Designing a minibinder against a colicin D immunity domain protein

A methionine lies on a helix of our target, in a hydrophobic patch bordered by glutamates. The target is a colicin D immunity protein domain-containing protein from Pseudoramibacter, and the binder is a helical minibinder of 77 residues. Every structure and binding verdict here comes from computation, with nothing measured.

Target sequence: MNEFTDIVYDNLIAGKAWERCEKYIEDYNDLSLLFDELYESFITAANTIDSDIAPMAVEMIDEIFDQIDTEEVLTSAIDKYRILHPKQQ

Starting binder: RRRWRRRRRRRRRRSFMERLLDYVGGNEEAFRSIEEKMGRFREHFSETGDEDFDFFKDAFDKYRERFRELFERRRRQ

Backbone model:
Amino acid sequence: MNEFTDIVYDNLIAGKAWERCEKYIEDYNDLSLLFDELYESFITAANTIDSDIAPMAVEMIDEIFDQIDTEEVLTSAIDKYRILHPKQQ
Amino acid sequence: RRRWRRRRRRRRRRSFMERLLDYVGGNEEAFRSIEEKMGRFREHFSETGDEDFDFFKDAFDKYRERFRELFERRRRQ
């Protein structure tokens, strides 16, 4: 697991964003939609900056996201969700 | 097409980080210019970002730390 995956895991699964992960699992049954939303949000932010900076910002976001092992993060999130929410009746 | 999924793309010979390092070489002024732009983007994102996703700031800071580390290594050569 690389440093970027560790950072995302520590903040998303073990951190404040966990409640949002739960919501995406519960509401959409698809946590990958959260990553789609994050990526598009960051790209949008990058494209609202000065034209001198935007291309570089987009490349950095792409490279960071490319290094995140999202399948590992998603698997861990679902595993945590199932521990916290055992089969409910 | 708006997806978080890793884009299928032909493998580049070098990462963006490597291209940045090649661009600046050992030139401290070029390095500082790039670092300033990185800082401006980070501050922009912090002002407009979602507080629950503050964690990406850490990922971005790690990327910047690596850039500085590798730049300093190249200068010693």
């Amino acid at each position: 697991m690389n440093e970027f995956t560790d950072i995302v895991y520590d903040n998303l699964i073990a951190g404040k964003a966990w409640e949002r992960c739960e919501k995406y699992i519960e509401d959409y049954n698809d946590l990958s939609l959260l990553f789609d939303e994050l990526y598009e949000s960051f790209i949008t932010a990058a494209n609202t900056i000065d034209s001198d900076i935007a291309p570089m910002a987009v490349e950095m976001i792409d490279e960071i996201f490319d290094q995140i092992d999202t399948e590992e993060v998603l698997t861990s999130a679902i595993d945590k969700y199932r521990i916290l929410h055992p089969k409910q009746q | 097409r708006r997806r978080w999924r890793r884009r299928r793309r032909r493998r580049r010979r070098r990462s963006f980080m490597e291209r940045l390092l090649d661009y600046v070489g050992g030139n401290e002024e070029a390095f500082r210019s790039i670092e300033e732009k990185m800082g401006r983007f980070r501050e922009h994102f912090s002002e407009t970002g979602d507080e629950d996703f503050d964690f990406f700031k850490d990922a971005f800071d790690k990327y910047r730390e690596r850039f500085r580390e590798l730049f300093e290594r190249r200068r010693r050569q």

That methionine is target M60, and binder F16, M38, F60 and Y63 gather around it. Each variant is built on the best design so far, the incumbent, and compared with it. Mutations always refer to the binder.

Binder F41, on helix 3, rests against target A46, I49, A57 and I61. Is the binder worse after F41I?

Prediction: No, it binds about the same, and the starting design stays. I41 meets target I49, M56 and A57, while binder F45 takes over A46. A smaller hydrophobic side chain seems to suffice.

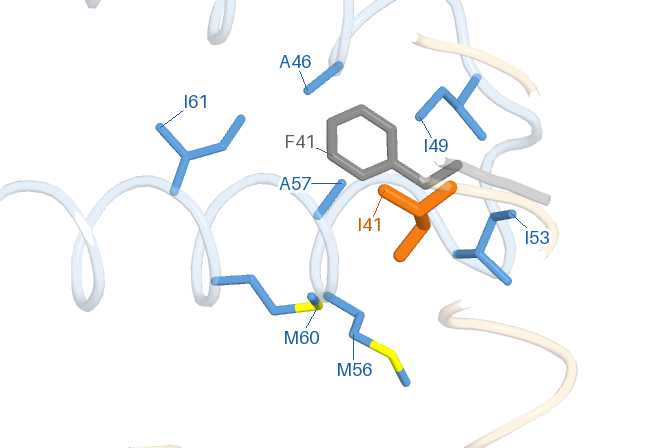
F41I near target I49, M56 and A57, with the old side chain gray, the new one orange and target residues blue. The close-ups each come from a single predicted structure, whose polar contacts are dashed; the text goes by what most predictions agree on, which may be fewer bonds.

Binder H44 hydrogen-bonds to target T48 and touches I49. On helix 4, binder F60 covers target M60 and I64, as does Y63, which also meets F4 and hydrogen-bonds to E63. Any penalty from H44S, F60V and Y63A together?

Prediction: Yes, a large one, so the variant is dropped. Both side-chain hydrogen bonds disappear, and V60 and A63 only graze the target. Uncovering the hydrophobic patch is a plausible cause, but no single mutation can take the blame.

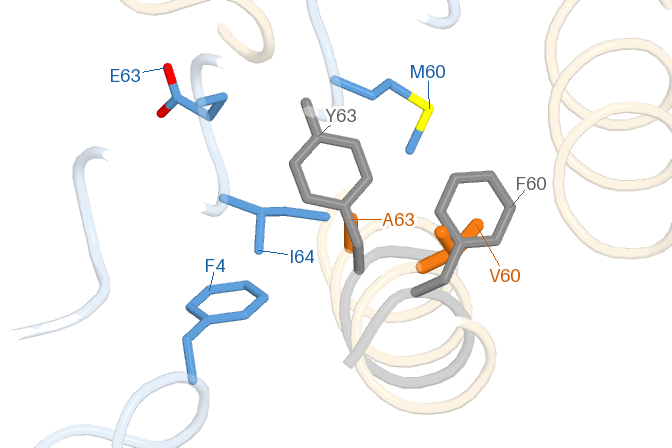
Y63A and F60V beside target F4, M60, E63 and I64.

Binder R2, in the opening loop, only brushes target D36. How would you characterise the effect of R2K?

Prediction: Neutral, with binding essentially unaltered and the incumbent retained. Lysine keeps the charge and finds no lasting partner. There was probably little to lose.

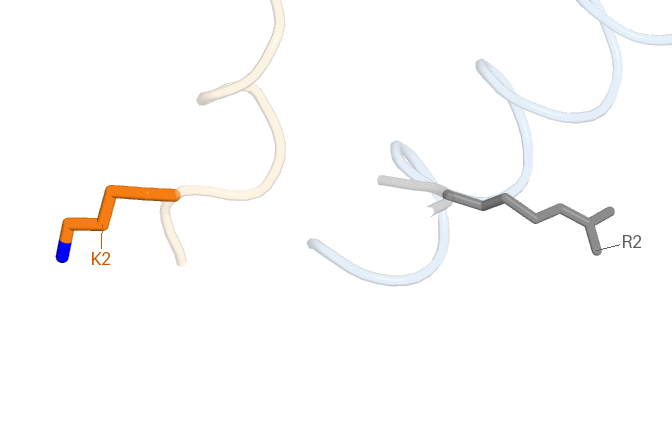
R2K, with the old binder overlaid on the new pose and no target residue close enough to draw.

Binder M17, on helix 2, hydrogen-bonds to target E63 through its backbone. Does M17Y make a worse binder?

Prediction: Yes, it binds worse and is set aside. The backbone bond survives, the ring leans on target E63, and binder R3 gains a salt bridge to target D36. These contacts do not explain the loss.

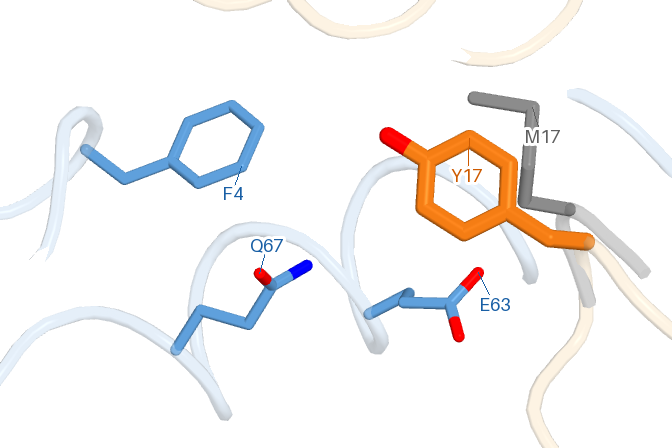
M17Y near target F4, E63 and Q67.

Binder R7 grazes target D62, and binder F45 lies against target F42. Binder Y63 covers target F4, M60 and I64 and bonds to E63. Is there a cost to R7K, F45L and Y63W together?

Prediction: None, and no bonus either, so the incumbent holds. K7 has no settled contact, L45 still meets target F42, and W63 keeps the hydrophobic partners and the hydrogen bond. Conserving each side chain's character probably conserves its job.

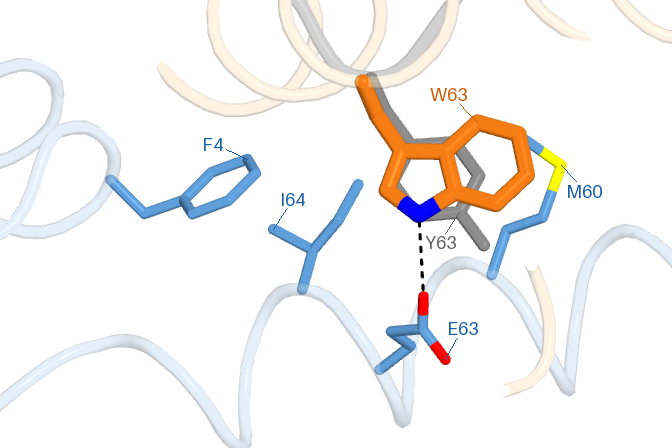
Y63W among target F4, M60, E63 and I64.

Binder K62, on helix 4, lies along target E3, F4 and I7. What does K62R do to binding?

Prediction: Binding is about the same, and lysine stays. Arginine forms a salt bridge with target E3 but leaves I7, so the gain and loss may cancel.

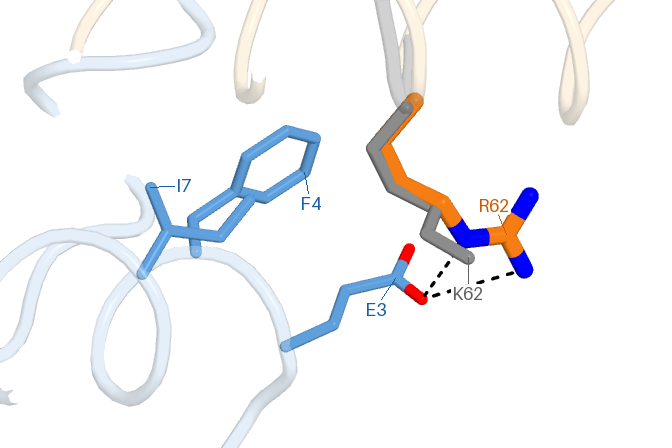
K62R beside target E3, F4 and I7.

Binder R2 skims target D36, binder R9 forms a salt bridge with target D66, and binder S15 hydrogen-bonds to target E63. Are we worse off with R2N, R9K and S15N?

Prediction: No, binding is much the same, and we keep the incumbent. N2 and K9 hold no partner, and N15 touches target E63 without the bond. These polar links seem dispensable, perhaps because water competes for them.

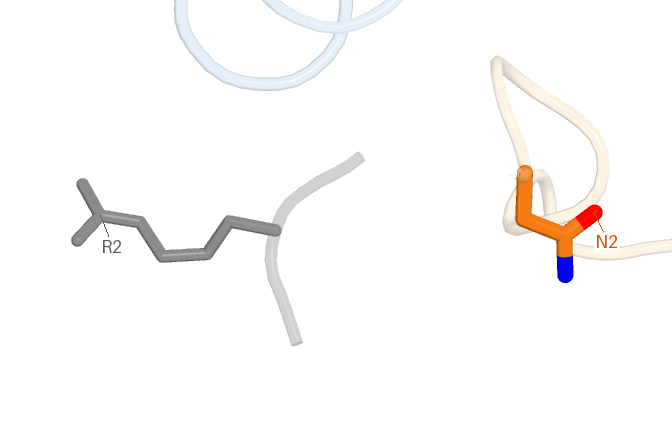
R2N, with the old binder overlaid on the new pose and no target residue within drawing range.

Binder F55, early in helix 4, sits against target V8, N11 and L38. Any penalty from F55W?

Prediction: None; it is a bonus, and this variant becomes the incumbent. Tryptophan keeps target V8 and N11 and trades L38 for I7 and A17, while binder F41 gains target F42 and A45. The broader ring probably covers this mostly nonpolar surface more fully.

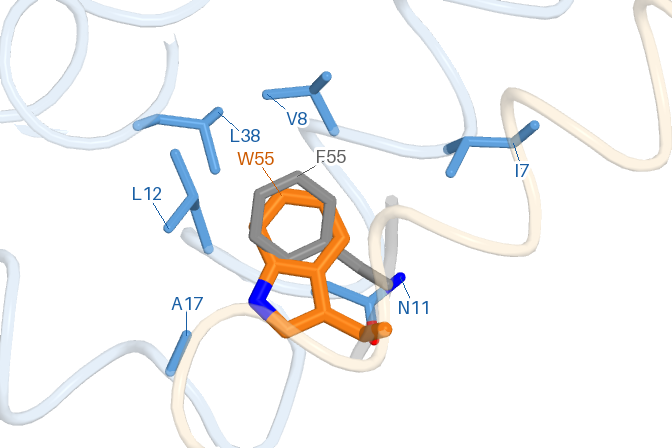
F55W among target I7, V8, N11, A17 and L38.

In the new incumbent, binder R66 forms a salt bridge with target E3, touches F4 and hydrogen-bonds to Q67. How would you describe the effect of R66Y?

Prediction: Neutral, so arginine remains. Tyrosine hydrogen-bonds to target E3 and still touches F4, though the Q67 bond goes. The positive charge appears to be optional.

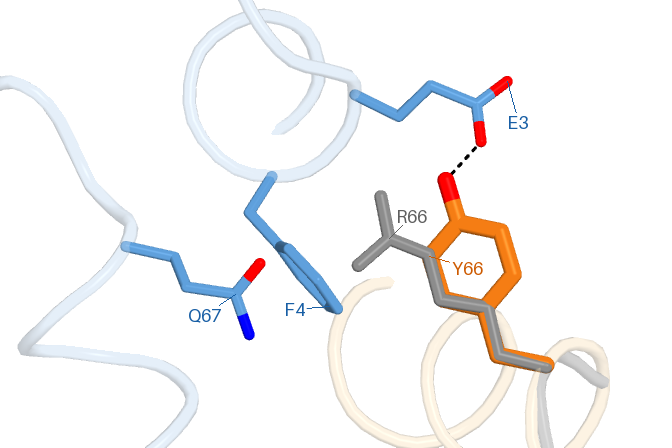
R66Y near target E3, F4 and Q67.

Binder F16 covers target M56, E59 and M60, and its backbone bonds to E63. Binder R40 pairs with target D50 and touches I53, while binder K57 brushes target F42. Is binding weaker after F16L, R40K and K57E?

Prediction: Yes, it is weaker, and the variant is discarded. L16 keeps the same partners, K40 loses the salt bridge, and E57 has no stable contact. Binder F41 also leaves target F42 and A45. The smaller side chain at 16 or the lost contacts could be responsible, but we cannot separate the mutations.

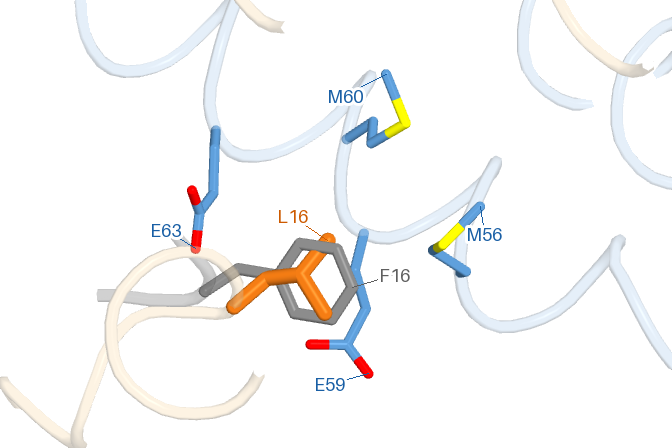
F16L against target M56, E59, M60 and E63.

Binder F56, on helix 4, reaches into a pocket lined by target L38, F42, I64, F65 and I68. Does F56M carry a penalty?

Prediction: No, a bonus, and it joins W55 in the incumbent. Methionine touches target F42, I61 and F65, and binder F41 shifts toward target I53, M56 and M60. The new side chain has fewer partners, but a flexible hydrophobic chain may fit the pocket better than a rigid ring.

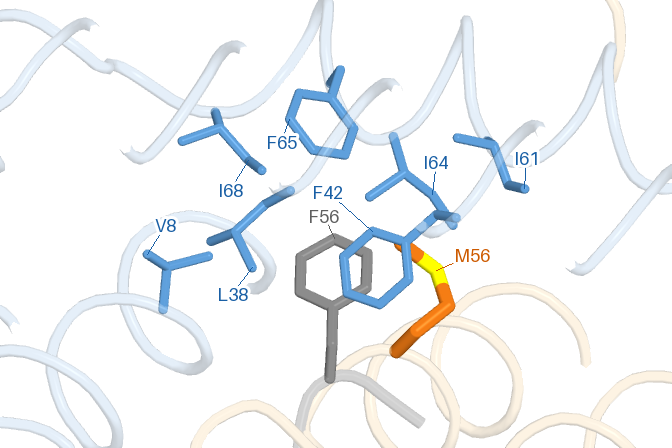
F56M in the pocket around target F42, I61, I64 and F65.

Binder D58, also on helix 4, touches target I7. How does binding respond to D58Q?

Prediction: Unfavourably; binding suffers, and aspartate stays. Glutamine still touches target I7, but binder D50 loses its salt bridge to target R20, and binder E51 its backbone bond to target K16. Aspartate may help position that preceding loop, or its charge may suit the basic residues facing the loop.

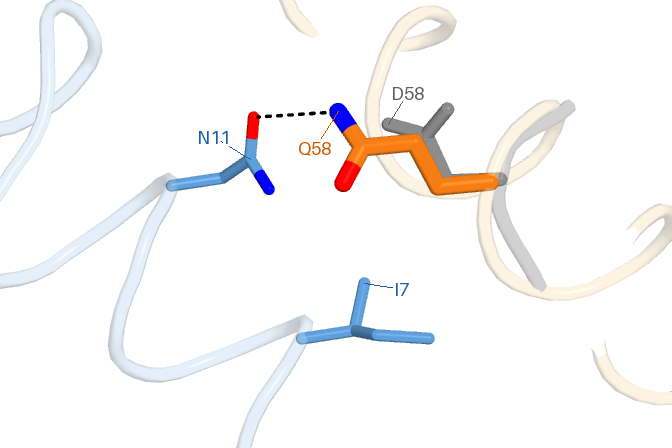
D58Q near target I7 and N11.

Binder R3, at the start of helix 1, makes only glancing contact with target D36. Is the binder worse with R3P?

Prediction: No, it binds about the same, and the mutation is not kept. Proline settles against target Y39 and E40. Helices often tolerate proline in their first turn, and these outlying contacts seem to add little.

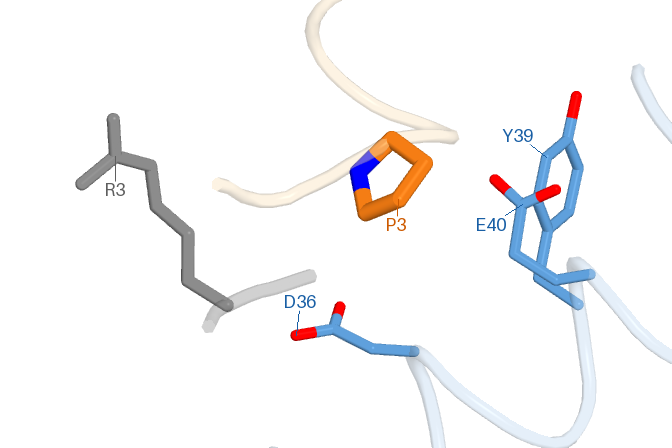
R3P near target D36, Y39 and E40, with the old binder overlaid on the new pose.

Binder M56 now sits against target F42, I61 and F65. Any price to pay for M56Q?

Prediction: Yes, a penalty, so methionine remains. Glutamine holds only target F42, and binder F60 loses target I64. Glutamine is flexible and similar in size to methionine, so the likely trouble is a polar amide in a hydrophobic pocket.

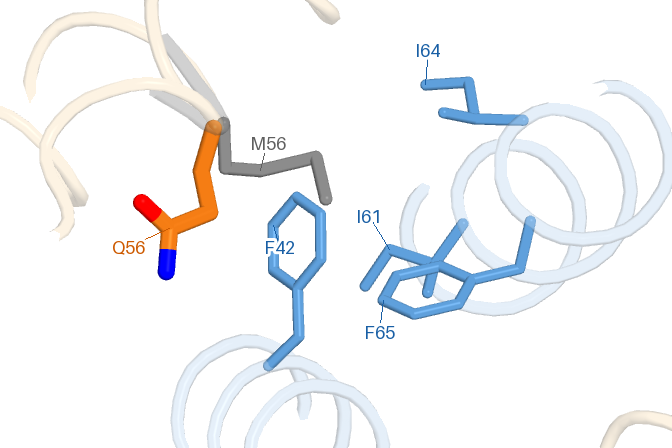
M56Q among target F42, I61, I64 and F65.

Binder F45, on helix 3, lies over target F42, A45 and A46. How would you characterise the effect of F45W?

Prediction: Unfavourable, with weaker binding, so phenylalanine stays. Tryptophan keeps target F42 and A45 but loses A46, and binder M38 parts from target M56. Since leucine was tolerated here alongside other mutations, the larger ring may simply be too bulky.

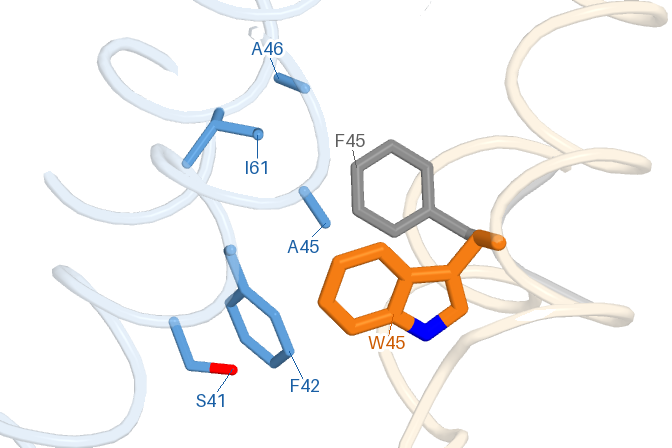
F45W beside target F42, A45, A46 and I61.

Binder R11, on helix 1, has no regular partner. Binder F41 touches target I49, I53, M56, A57 and M60, and binder F60 touches target M60, I61 and I64. Do R11Y, F41I and F60A make a worse binder?

Prediction: No, it binds better, and all three are kept. Y11 stays clear of the target, I41 retains target M56, A57 and M60, and A60 hardly reaches the surface. Meanwhile binder F45 gains target I61, and binder M56 gains target I64. Removing bulk may let these neighbours settle in, but no one mutation earns the credit: F41I alone was neutral in an earlier background, and the others are untested alone. The result also cautions against blaming the earlier large loss on a small residue at 60.

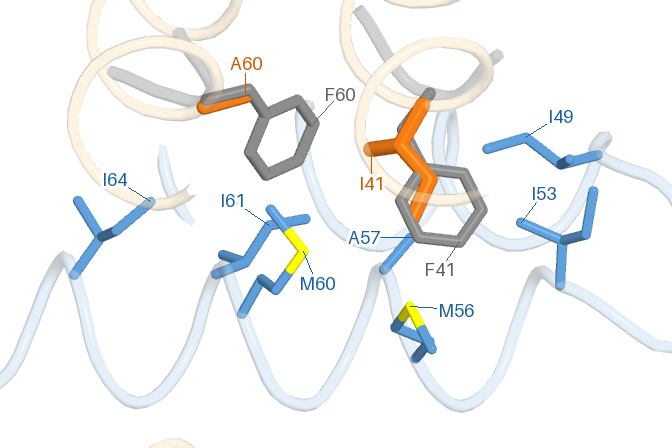
F41I and F60A facing target M56, A57, M60, I61 and I64.

This variant is the best overall, carrying R11Y, F41I, F55W, F56M and F60A. Its modelled interface is confident, and it is predicted to bind far better than the starting design.

Final binder: RRRWRRRRRRYRRRSFMERLLDYVGGNEEAFRSIEEKMGRIREHFSETGDEDFDWMKDAADKYRERFRELFERRRRQ

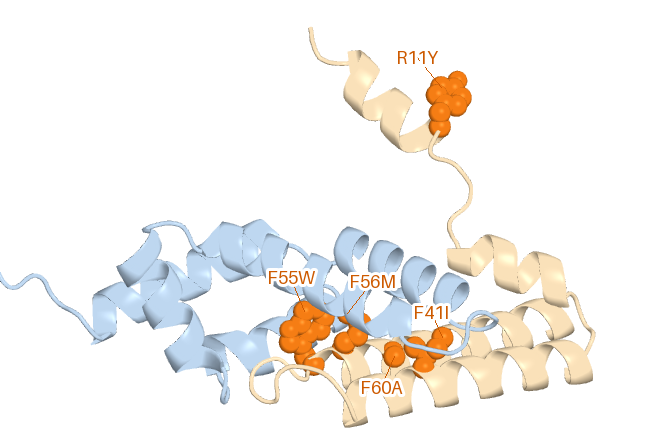
The final complex, with the target pale blue, the binder pale orange and side chains that differ from the start as orange spheres.

So what does this target want? The predictions favour well-fitted hydrophobic side chains from binder helices 3 and 4. The clearest preferences are tryptophan at binder 55, against target I7, V8 and N11, and methionine at binder 56, against target F42, I61, I64 and F65. A medium-sized hydrophobic residue suits binder 45, and isoleucine at 41 with alanine at 60 works in the final combination.

Around target M60, the favoured designs keep binder F16 and an aromatic residue at 63 that can hydrogen-bond to target E63. They also keep binder H44 by target T48, though these positions were changed only in groups. Binder D58 is preferred, along with the acidic loop facing target K16 and R20.

The predictions argue against glutamine at binder 56 or 58, tryptophan at 45, tyrosine at 17, and shrinking 44, 60 and 63 all at once. Swaps near the binder's N terminus or at 62 and 66 bring no predicted gain on their own. Fit within the hydrophobic centre appears to matter more than added bulk or another contact at the edge.